# Shaping a nanobody against an abortive infection family protein

A phenylalanine, its broad aromatic ring available to an approaching partner, marks a helical face of this abortive infection family protein from Gammaproteobacteria. Small alanine and glycine side chains lie nearby, along with charged arginine, lysine and glutamate. What should a nanobody bring to such a surface?

The target sequence, possibly one domain of the protein: MADADSLLVSSGAPSVIDRIHTAMHGFLKAACKEAGVILPEGATLTQTYKALRTQHPALKLLGEHDGEIGRILASFAAVLDALNTLRNHGSVAHPNDKLIEVAEGSLVVNATRTIFHYLSQKLSL

The starting nanobody, 114 residues long: QVQLQESGGGLVQAGGSLRLSCAASGSNFRIRIGGWYRQAPGKQREFVAISVRDYKDYAGSVKGRFTISRDNAKNTVYLQMNSLEPEDTAVYYCNVFDYYGDYWGQGTQVTVSA

Modelled complex:
Amino acid sequence: MADADSLLVSSGAPSVIDRIHTAMHGFLKAACKEAGVILPEGATLTQTYKALRTQHPALKLLGEHDGEIGRILASFAAVLDALNTLRNHGSVAHPNDKLIEVAEGSLVVNATRTIFHYLSQKLSL
Amino acid sequence: QVQLQESGGGLVQAGGSLRLSCAASGSNFRIRIGGWYRQAPGKQREFVAISVRDYKDYAGSVKGRFTISRDNAKNTVYLQMNSLEPEDTAVYYCNVFDYYGDYWGQGTQVTVSA
């Protein structure tokens, strides 16, 4: 009786990749709006992050005055590019789709969550 | 533990309106990113709306008809659905995202009759 709900047919929830991409993109847009950063229409996840990083006072000055932290902030762009690429593979067939395993997906999700956590603290959000 | 309680679904005629609510409870949990997804029979769950502080975004199919909002004092996110169409028939799920994970409601059925 209760098993019907737990065995729902497999057209299930959007992937964790899709959900975290949507949440992160919205968060970055909110941060940009609060900081007065103007975004081009249709700005991608990575474009939104780069605009925030280069223009938000708290991030801009930090990267300019600390080469190690600046490198870390620049590396976040690569993580977000990977998230965007993995999201797109979920919508379109890719020759190497079978190479996307739980470990690699978890890596990108956890790295994105780390970026989110850092920015939330740094920007007081 | 964080729990989400959705309400406000039901049966409505095309052109009608409904307001969905999603109240979060749990020790010191506060909604920071709140959103709505929906799943029609035989389809994948799809994005509807997201609210991050004052920023709001919508799926193209609902833009102009649906409005997401929040009441921080009640720790609640809302979805006002106007000009409903039969294609809006689905189970609507509240989703909240926080630093430590994401959380889903159990879903509320919205049925729009022609």

Every structure and binding effect here is computed, and however believable, none has been measured. Numbering runs sequentially along each chain and follows no antibody scheme.

That phenylalanine is the target's Phe116, which initially touches the nanobody's Ile33 in CDR1 and its Phe97 and Tyr99 in CDR3. The binder's CDR2 covers the target helix from Thr22 to Glu34, while framework residues reach Pro14 and Arg19. Each variant changes the baseline, meaning the best design so far, and replaces it only by outperforming it.

## Y55L

What happens when leucine replaces Tyr55 in CDR2?

Prediction: The modelled interaction gets weaker. Tyr55 lies across the target's Gly26, Lys29 and Ala30 and hydrogen-bonds to Lys29, whereas the leucine variant has no reliable docking position. Glycine leaves the helix backbone exposed, and a flat ring probably covers it better than a branched chain.

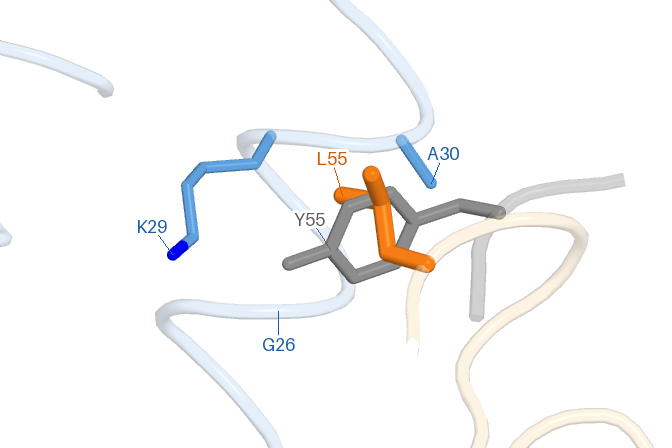
Y55L beside the target's Gly26, Lys29 and Ala30, with the old side chain gray, the new one orange and target residues blue. Here and below, any dashes link polar atoms that lie close in one sampled model; the text follows the consensus of the predictions, so the two can differ.

## V52D + D102I

Can CDR2 gain an aspartate while CDR3 gives one up?

Prediction: This variant is inferior by the score and cannot be placed with confidence. Val52 originally nestles against the target's Gly26, Phe27 and Ala30, and Asp102 forms a salt bridge with its Arg19. Putting charge on a nonpolar patch and removing an ion pair could each be costly.

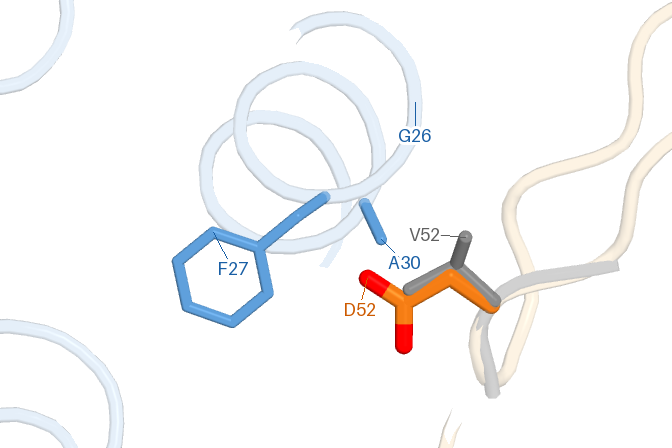
V52D near the target's Gly26, Phe27 and Ala30, with the variant overlaid on the earlier pose.

## V52I + Y99N

How does a longer side chain at 52 combine with a smaller, polar one at 99?

Prediction: The pair is predicted to diminish binding, and the complex becomes uncertain. Asparagine lacks the ring that Tyr99 spreads over the target's Phe116, His117 and Ser120. Isoleucine might also crowd the helix at Gly26, so neither change can be singled out.

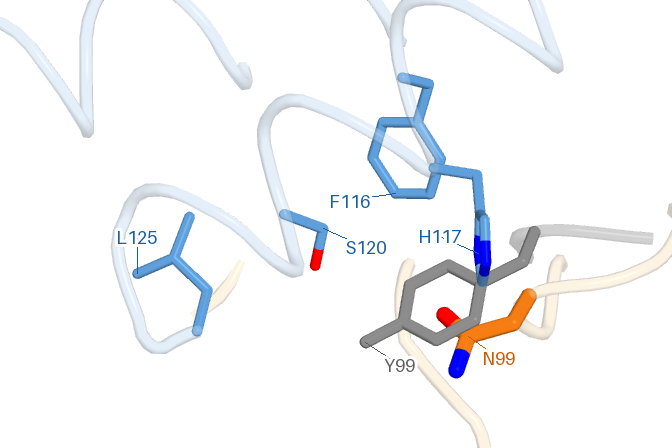
Y99N with the target's Phe116, His117, Ser120 and Leu125.

## Y55F + Y99R

What if two tyrosines go at once, one to phenylalanine and one to arginine?

Prediction: The result is a weaker modelled interaction, with no dependable arrangement of the partners. Phe55 cannot make the hydrogen bond to the target's Lys29. Arg99 substitutes a flexible, charged chain for the ring beside the target's Phe116 and His117, plausibly the greater disturbance.

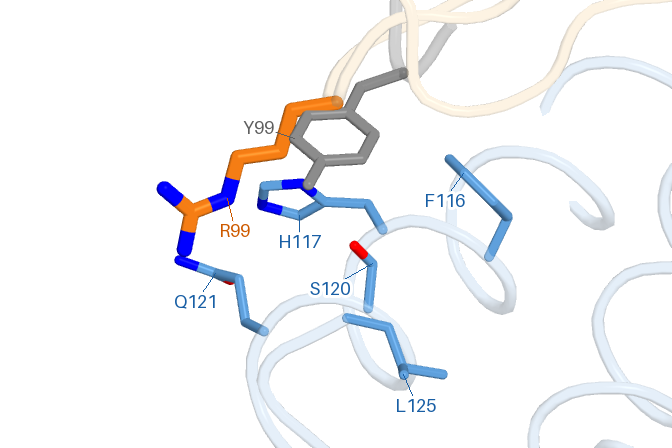
Y99R among the target's Phe116, His117, Ser120, Gln121 and Leu125.

## I33N

Does asparagine suit position 33 in CDR1?

Prediction: By the score it is inferior, and where the nanobody sits is left unclear. Ile33 touches the target's Ala23 and Phe116. Neither side chain offers a hydrogen bond, so an amide would probably shed water there without compensation. The starting design remains the baseline.

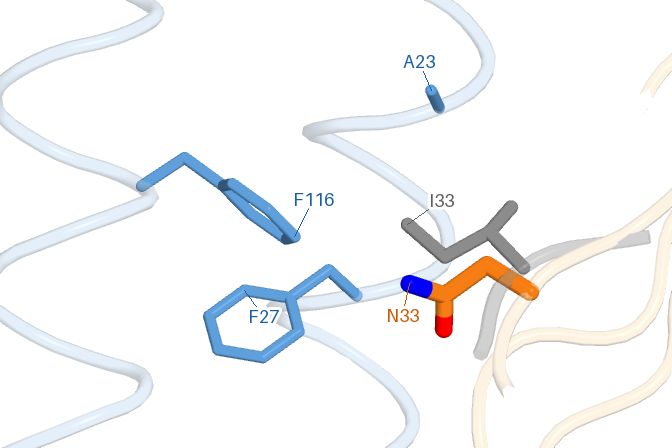
I33N near the target's Ala23, Phe27 and Phe116, with the variant superimposed on the earlier pose.

## D54T

What follows from turning CDR2's Asp54 into threonine?

Prediction: The change is predicted to boost binding and joins the baseline. Asp54 makes a backbone hydrogen bond with the target's Lys33, while Thr54 rests against Glu34 and hydrogen-bonds to it. A neutral donor likely suits that acidic neighbour better than another negative charge.

Elsewhere, the binder's Arg32, Tyr37 and Gln44 gain contact with the target's Phe116, Arg19 and Gly12 respectively, although Val52 lets go of Ala30.

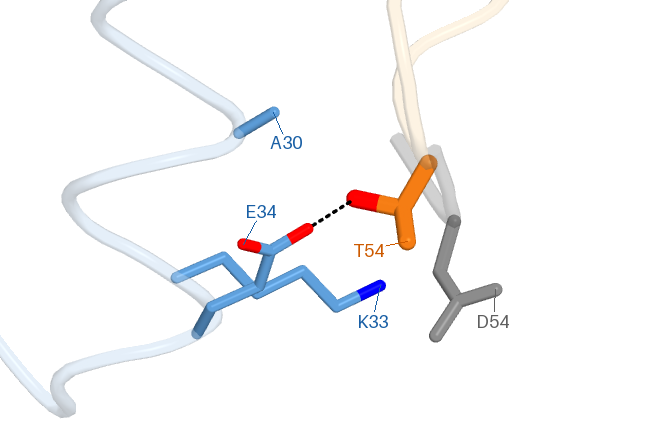
D54T alongside the target's Ala30, Lys33 and Glu34.

## D102M

Can methionine stand in for Asp102 in CDR3?

Prediction: The modelled interaction weakens. In the current baseline, Asp102 forms salt bridges with the target's Arg19 and Arg113. Methionine loses both and meets the target's Phe116 in a different docking arrangement, which suggests that the acid helps orient the nanobody.

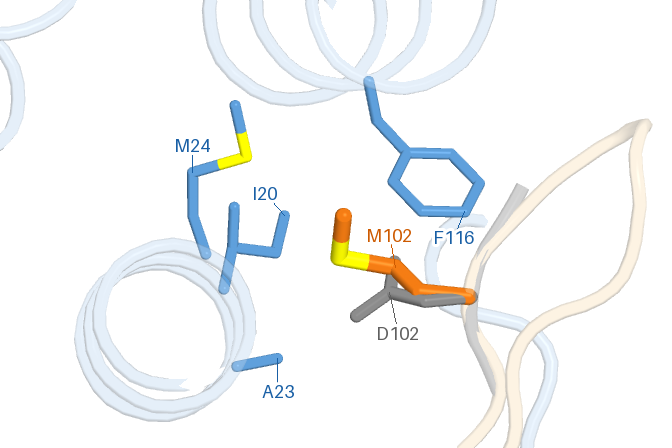
D102M with the target's Ile20, Ala23, Met24 and Phe116, the old binder overlaid on the new pose.

## Y55F

What does removing only the hydroxyl of Tyr55 do?

Prediction: Binding is expected to stay about the same, so the baseline keeps tyrosine. Phe55 still covers the target's Gly26 and Lys29 but loses Ala30, and the binder's Val52 picks up Ala23. This baseline already lacks the hydrogen bond to Lys29, so the ring appears to matter more than its hydroxyl.

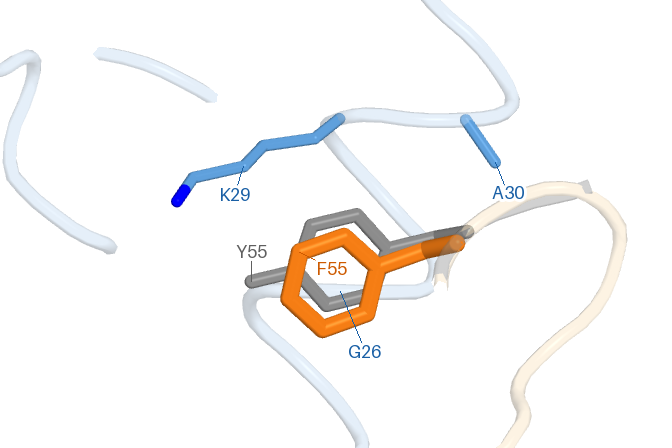
Y55F next to the target's Gly26, Lys29 and Ala30.

## I33V + K56T

How does the design fare with valine at 33 in CDR1 and threonine at 56 in CDR2?

Prediction: This variant is far superior by the score, and both changes enter the baseline. Val33 keeps isoleucine's contacts with the target's Ala23 and Phe116, and neither residue at 56 touches the target steadily. The binder's Val52 gains Ala23 and Phe116 and its Arg53 gains Ala30, while its Phe97 loses Arg19.

The smaller valine may let CDR2 settle closer, or threonine may alter the loop's shape. Because they arrive together, the credit cannot be divided.

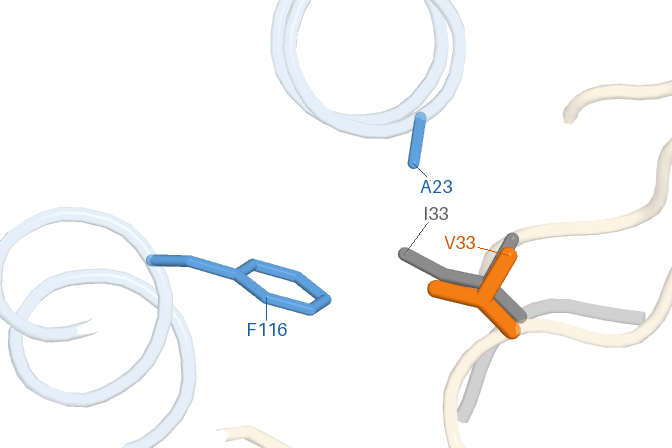
I33V with the target's Ala23 and Phe116.

## N95L

What about leucine in place of Asn95, at the base of CDR3?

Prediction: The modelled interaction gets much weaker. Asn95 both touches the target's Arg19 and hydrogen-bonds to it, whereas the similarly sized leucine can only touch it. The binder's Phe97 gains Ile20, but its Arg32 and Val52 lose Phe116, and Tyr99 loses a backbone hydrogen bond to Arg113. The amide seems to help hold the wider interface in register.

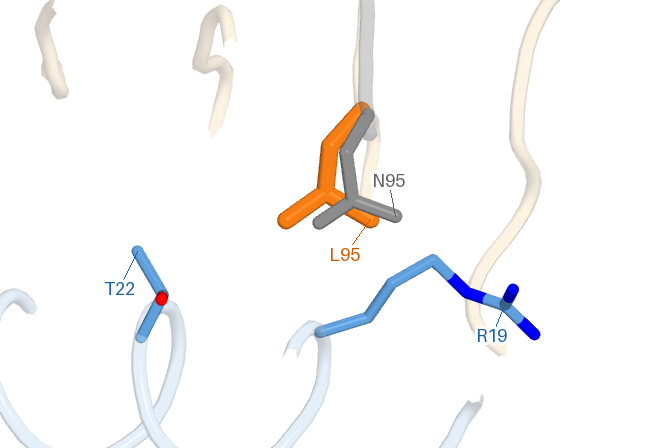
N95L by the target's Arg19 and Thr22, with the old binder superimposed on the new pose.

## D102Y

Is tyrosine a match for aspartate at 102?

Prediction: It is predicted to diminish binding sharply, leaving no trustworthy complex. Tyrosine can donate a hydrogen bond or stack with arginine, but it cannot reproduce the salt bridges to the target's Arg19 and Arg113. As with methionine, the missing charge is the likely problem.

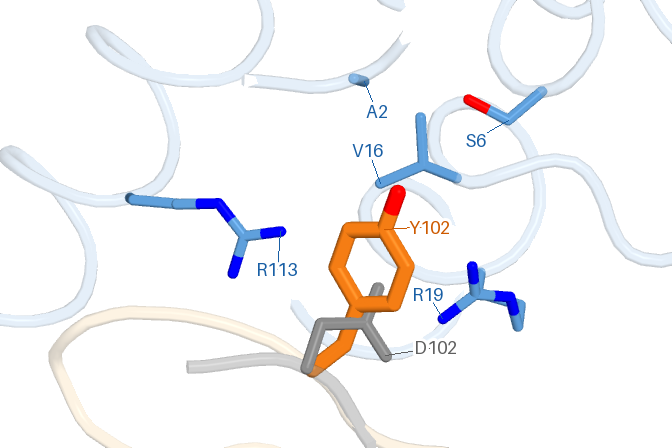
D102Y near the target's Ala2, Ser6, Val16, Arg19 and Arg113, with the variant placed on the earlier pose.

## Y99H

How does histidine's smaller ring compare with Tyr99 in CDR3?

Prediction: Histidine is inferior by the score. Tyr99 spans the target's Phe116, His117 and Ser120 and makes a backbone hydrogen bond with Arg113. His99 engages only His117, though it does hydrogen-bond there.

The binder's Tyr100 also loses its contact with Arg113 and its hydrogen bond to His117, and Asn95 fits less closely against Arg19. Broad coverage appears to be worth more than one new polar link.

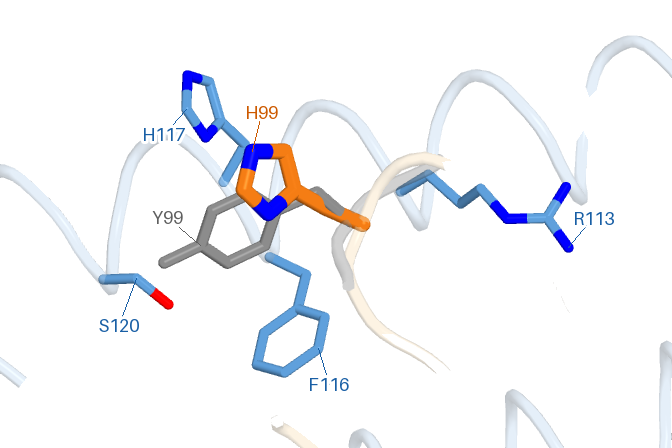
Y99H with the target's Arg113, Phe116, His117 and Ser120.

## V52K + D102N

What comes of lysine at 52 together with asparagine at 102?

Prediction: Binding is predicted to diminish greatly, and no convincing fit emerges. Val52 now sits among the target's Ala23, Gly26, Phe27 and Phe116, an unpromising place for a long, charged chain. Asn102 keeps aspartate's shape but not the charge that attracts the two target arginines. Either change could be responsible.

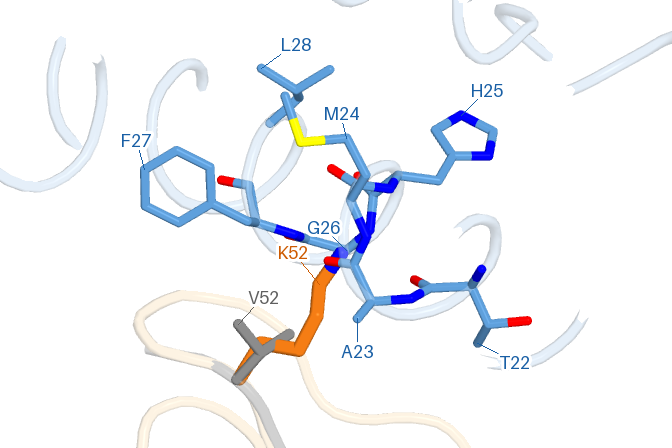
V52K against the target helix from Thr22 to Leu28, with the variant overlaid on the earlier pose.

## V52D + F97W

Suppose Val52 becomes aspartate while Phe97 in CDR3 grows into tryptophan: what then?

Prediction: The pair is far inferior by the score. Trp97 extends phenylalanine's contact with the target's Ala23 to Ile20, Arg113 and Phe116, but Asp52 only grazes Phe27 and Phe116. The binder's Arg53 no longer lies against Phe27, Ala30 and Glu34.

New contacts, from the binder's Arg32 to Ser120 and Leu125 and from its Thr54 to Leu125, do not compensate. The charge, the bulkier ring or both may be displacing CDR2.

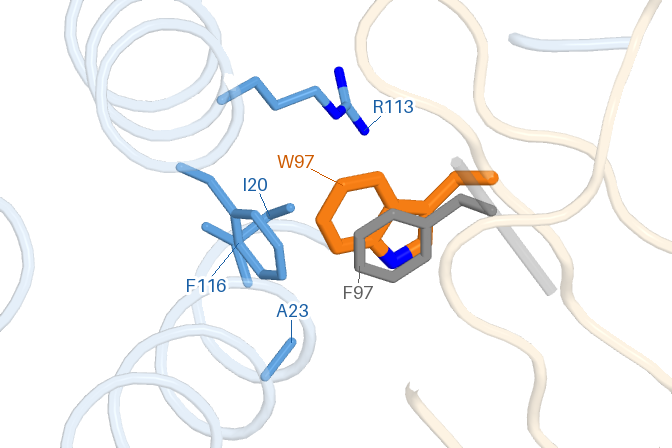
F97W with the target's Ile20, Ala23, Arg113 and Phe116.

## V33H + D102N

Can histidine at 33 work alongside asparagine at 102?

Prediction: A much weaker modelled interaction results, and the binding position is unresolved. Histidine brings a larger, polar ring to the spot where Val33 meets the target's Ala23 and Phe116. Asparagine again removes the salt bridges to Arg19 and Arg113, so histidine's own effect is unknown.

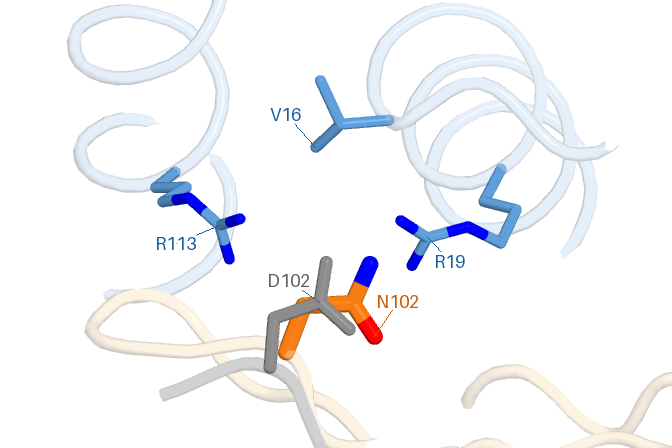
D102N beside the target's Val16, Arg19 and Arg113, with the variant set on the earlier pose.

## Y55N + D102S

How do two small polar residues perform at 55 and 102?

Prediction: They are predicted to diminish binding substantially, with no secure placement of the nanobody. Asparagine gives up the ring over the target's Gly26 and Lys29, and serine gives up the charge facing its arginines. Both losses echo earlier single changes, and both may contribute.

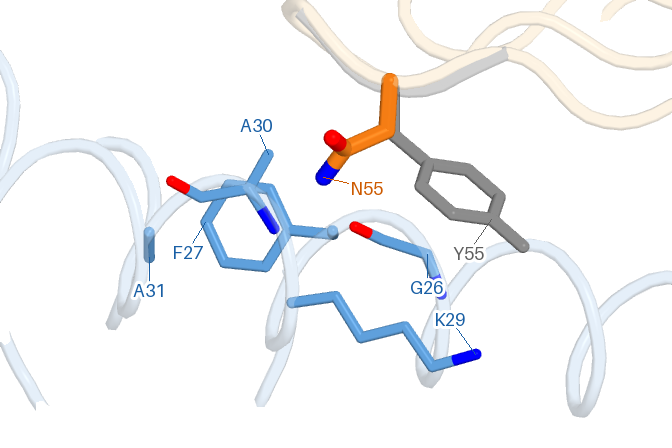
Y55N near the target's Gly26, Phe27, Lys29, Ala30 and Ala31, with the variant superimposed on the earlier pose.

## R53K

Are lysine and arginine interchangeable at 53 in CDR2?

Prediction: With lysine, the modelled interaction gets far weaker. Lys53 keeps the salt bridge to the target's Glu34 and touches Leu125, but loses arginine's close fit against Phe27, Ala30 and Glu34. Across the interface, the binder's Asn95 loosens from Arg19, and its Tyr99 and Tyr100 lose their hold on Arg113. Charge alone seems insufficient without arginine's long reach and flat tip.

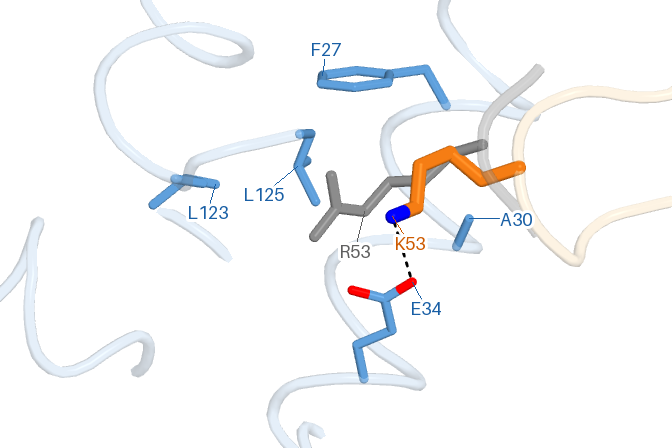
R53K with the target's Phe27, Ala30, Glu34, Leu123 and Leu125.

## R53E + Y55M

What happens with glutamate at 53 and methionine at 55?

Prediction: By the score this variant is far inferior, and its docking is indeterminate. Glutamate would be expected to repel the target's Glu34, arginine's former partner. Methionine also removes the ring over the target's Gly26 and Lys29, so the loss cannot be assigned to charge reversal alone.

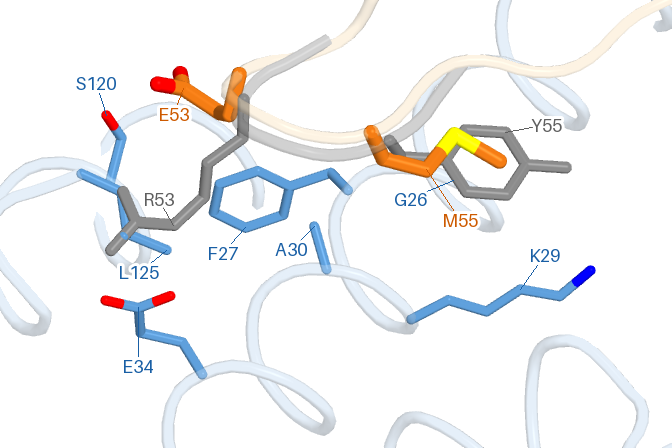
R53E + Y55M with the target's Gly26, Phe27, Lys29, Ala30, Glu34, Ser120 and Leu125.

## The resulting design

The best design carries I33V + D54T + K56T. It is far superior to the start by the score, although its predicted interface is only moderately confident.

Its sequence: QVQLQESGGGLVQAGGSLRLSCAASGSNFRIRVGGWYRQAPGKQREFVAISVRTYTDYAGSVKGRFTISRDNAKNTVYLQMNSLEPEDTAVYYCNVFDYYGDYWGQGTQVTVSA

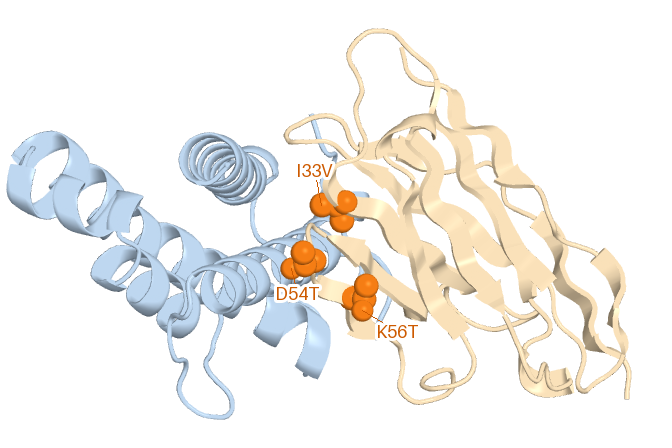
The whole final complex, with the target pale blue, the binder pale orange and the side chains that differ from the start as orange spheres.

## What this target wants from a binder

At the centre, the predictions favor compact nonpolar side chains: valine at binder positions 33 and 52, against the target's Ala23 and Phe116. Polar or charged replacements there fare poorly, though most come paired with another change. Thr56 accompanies Val33 without a steady contact of its own.

Around that centre, they favor broad rings. Tyrosine or phenylalanine at 55 covers the target's Gly26 and Lys29, and Tyr99 spans its Phe116, His117 and Ser120, with the binder's Tyr100 alongside.

The charged residues call for specific partners. The binder's Asp102 pairs with the target's Arg19 and Arg113, Asn95 hydrogen-bonds to Arg19, and Arg53 and Thr54 both engage Glu34. On these predictions, avoid removing the acid at 102, making 95 nonpolar, shrinking the ring at 99, dropping the ring at 55, or treating lysine as a substitute for Arg53.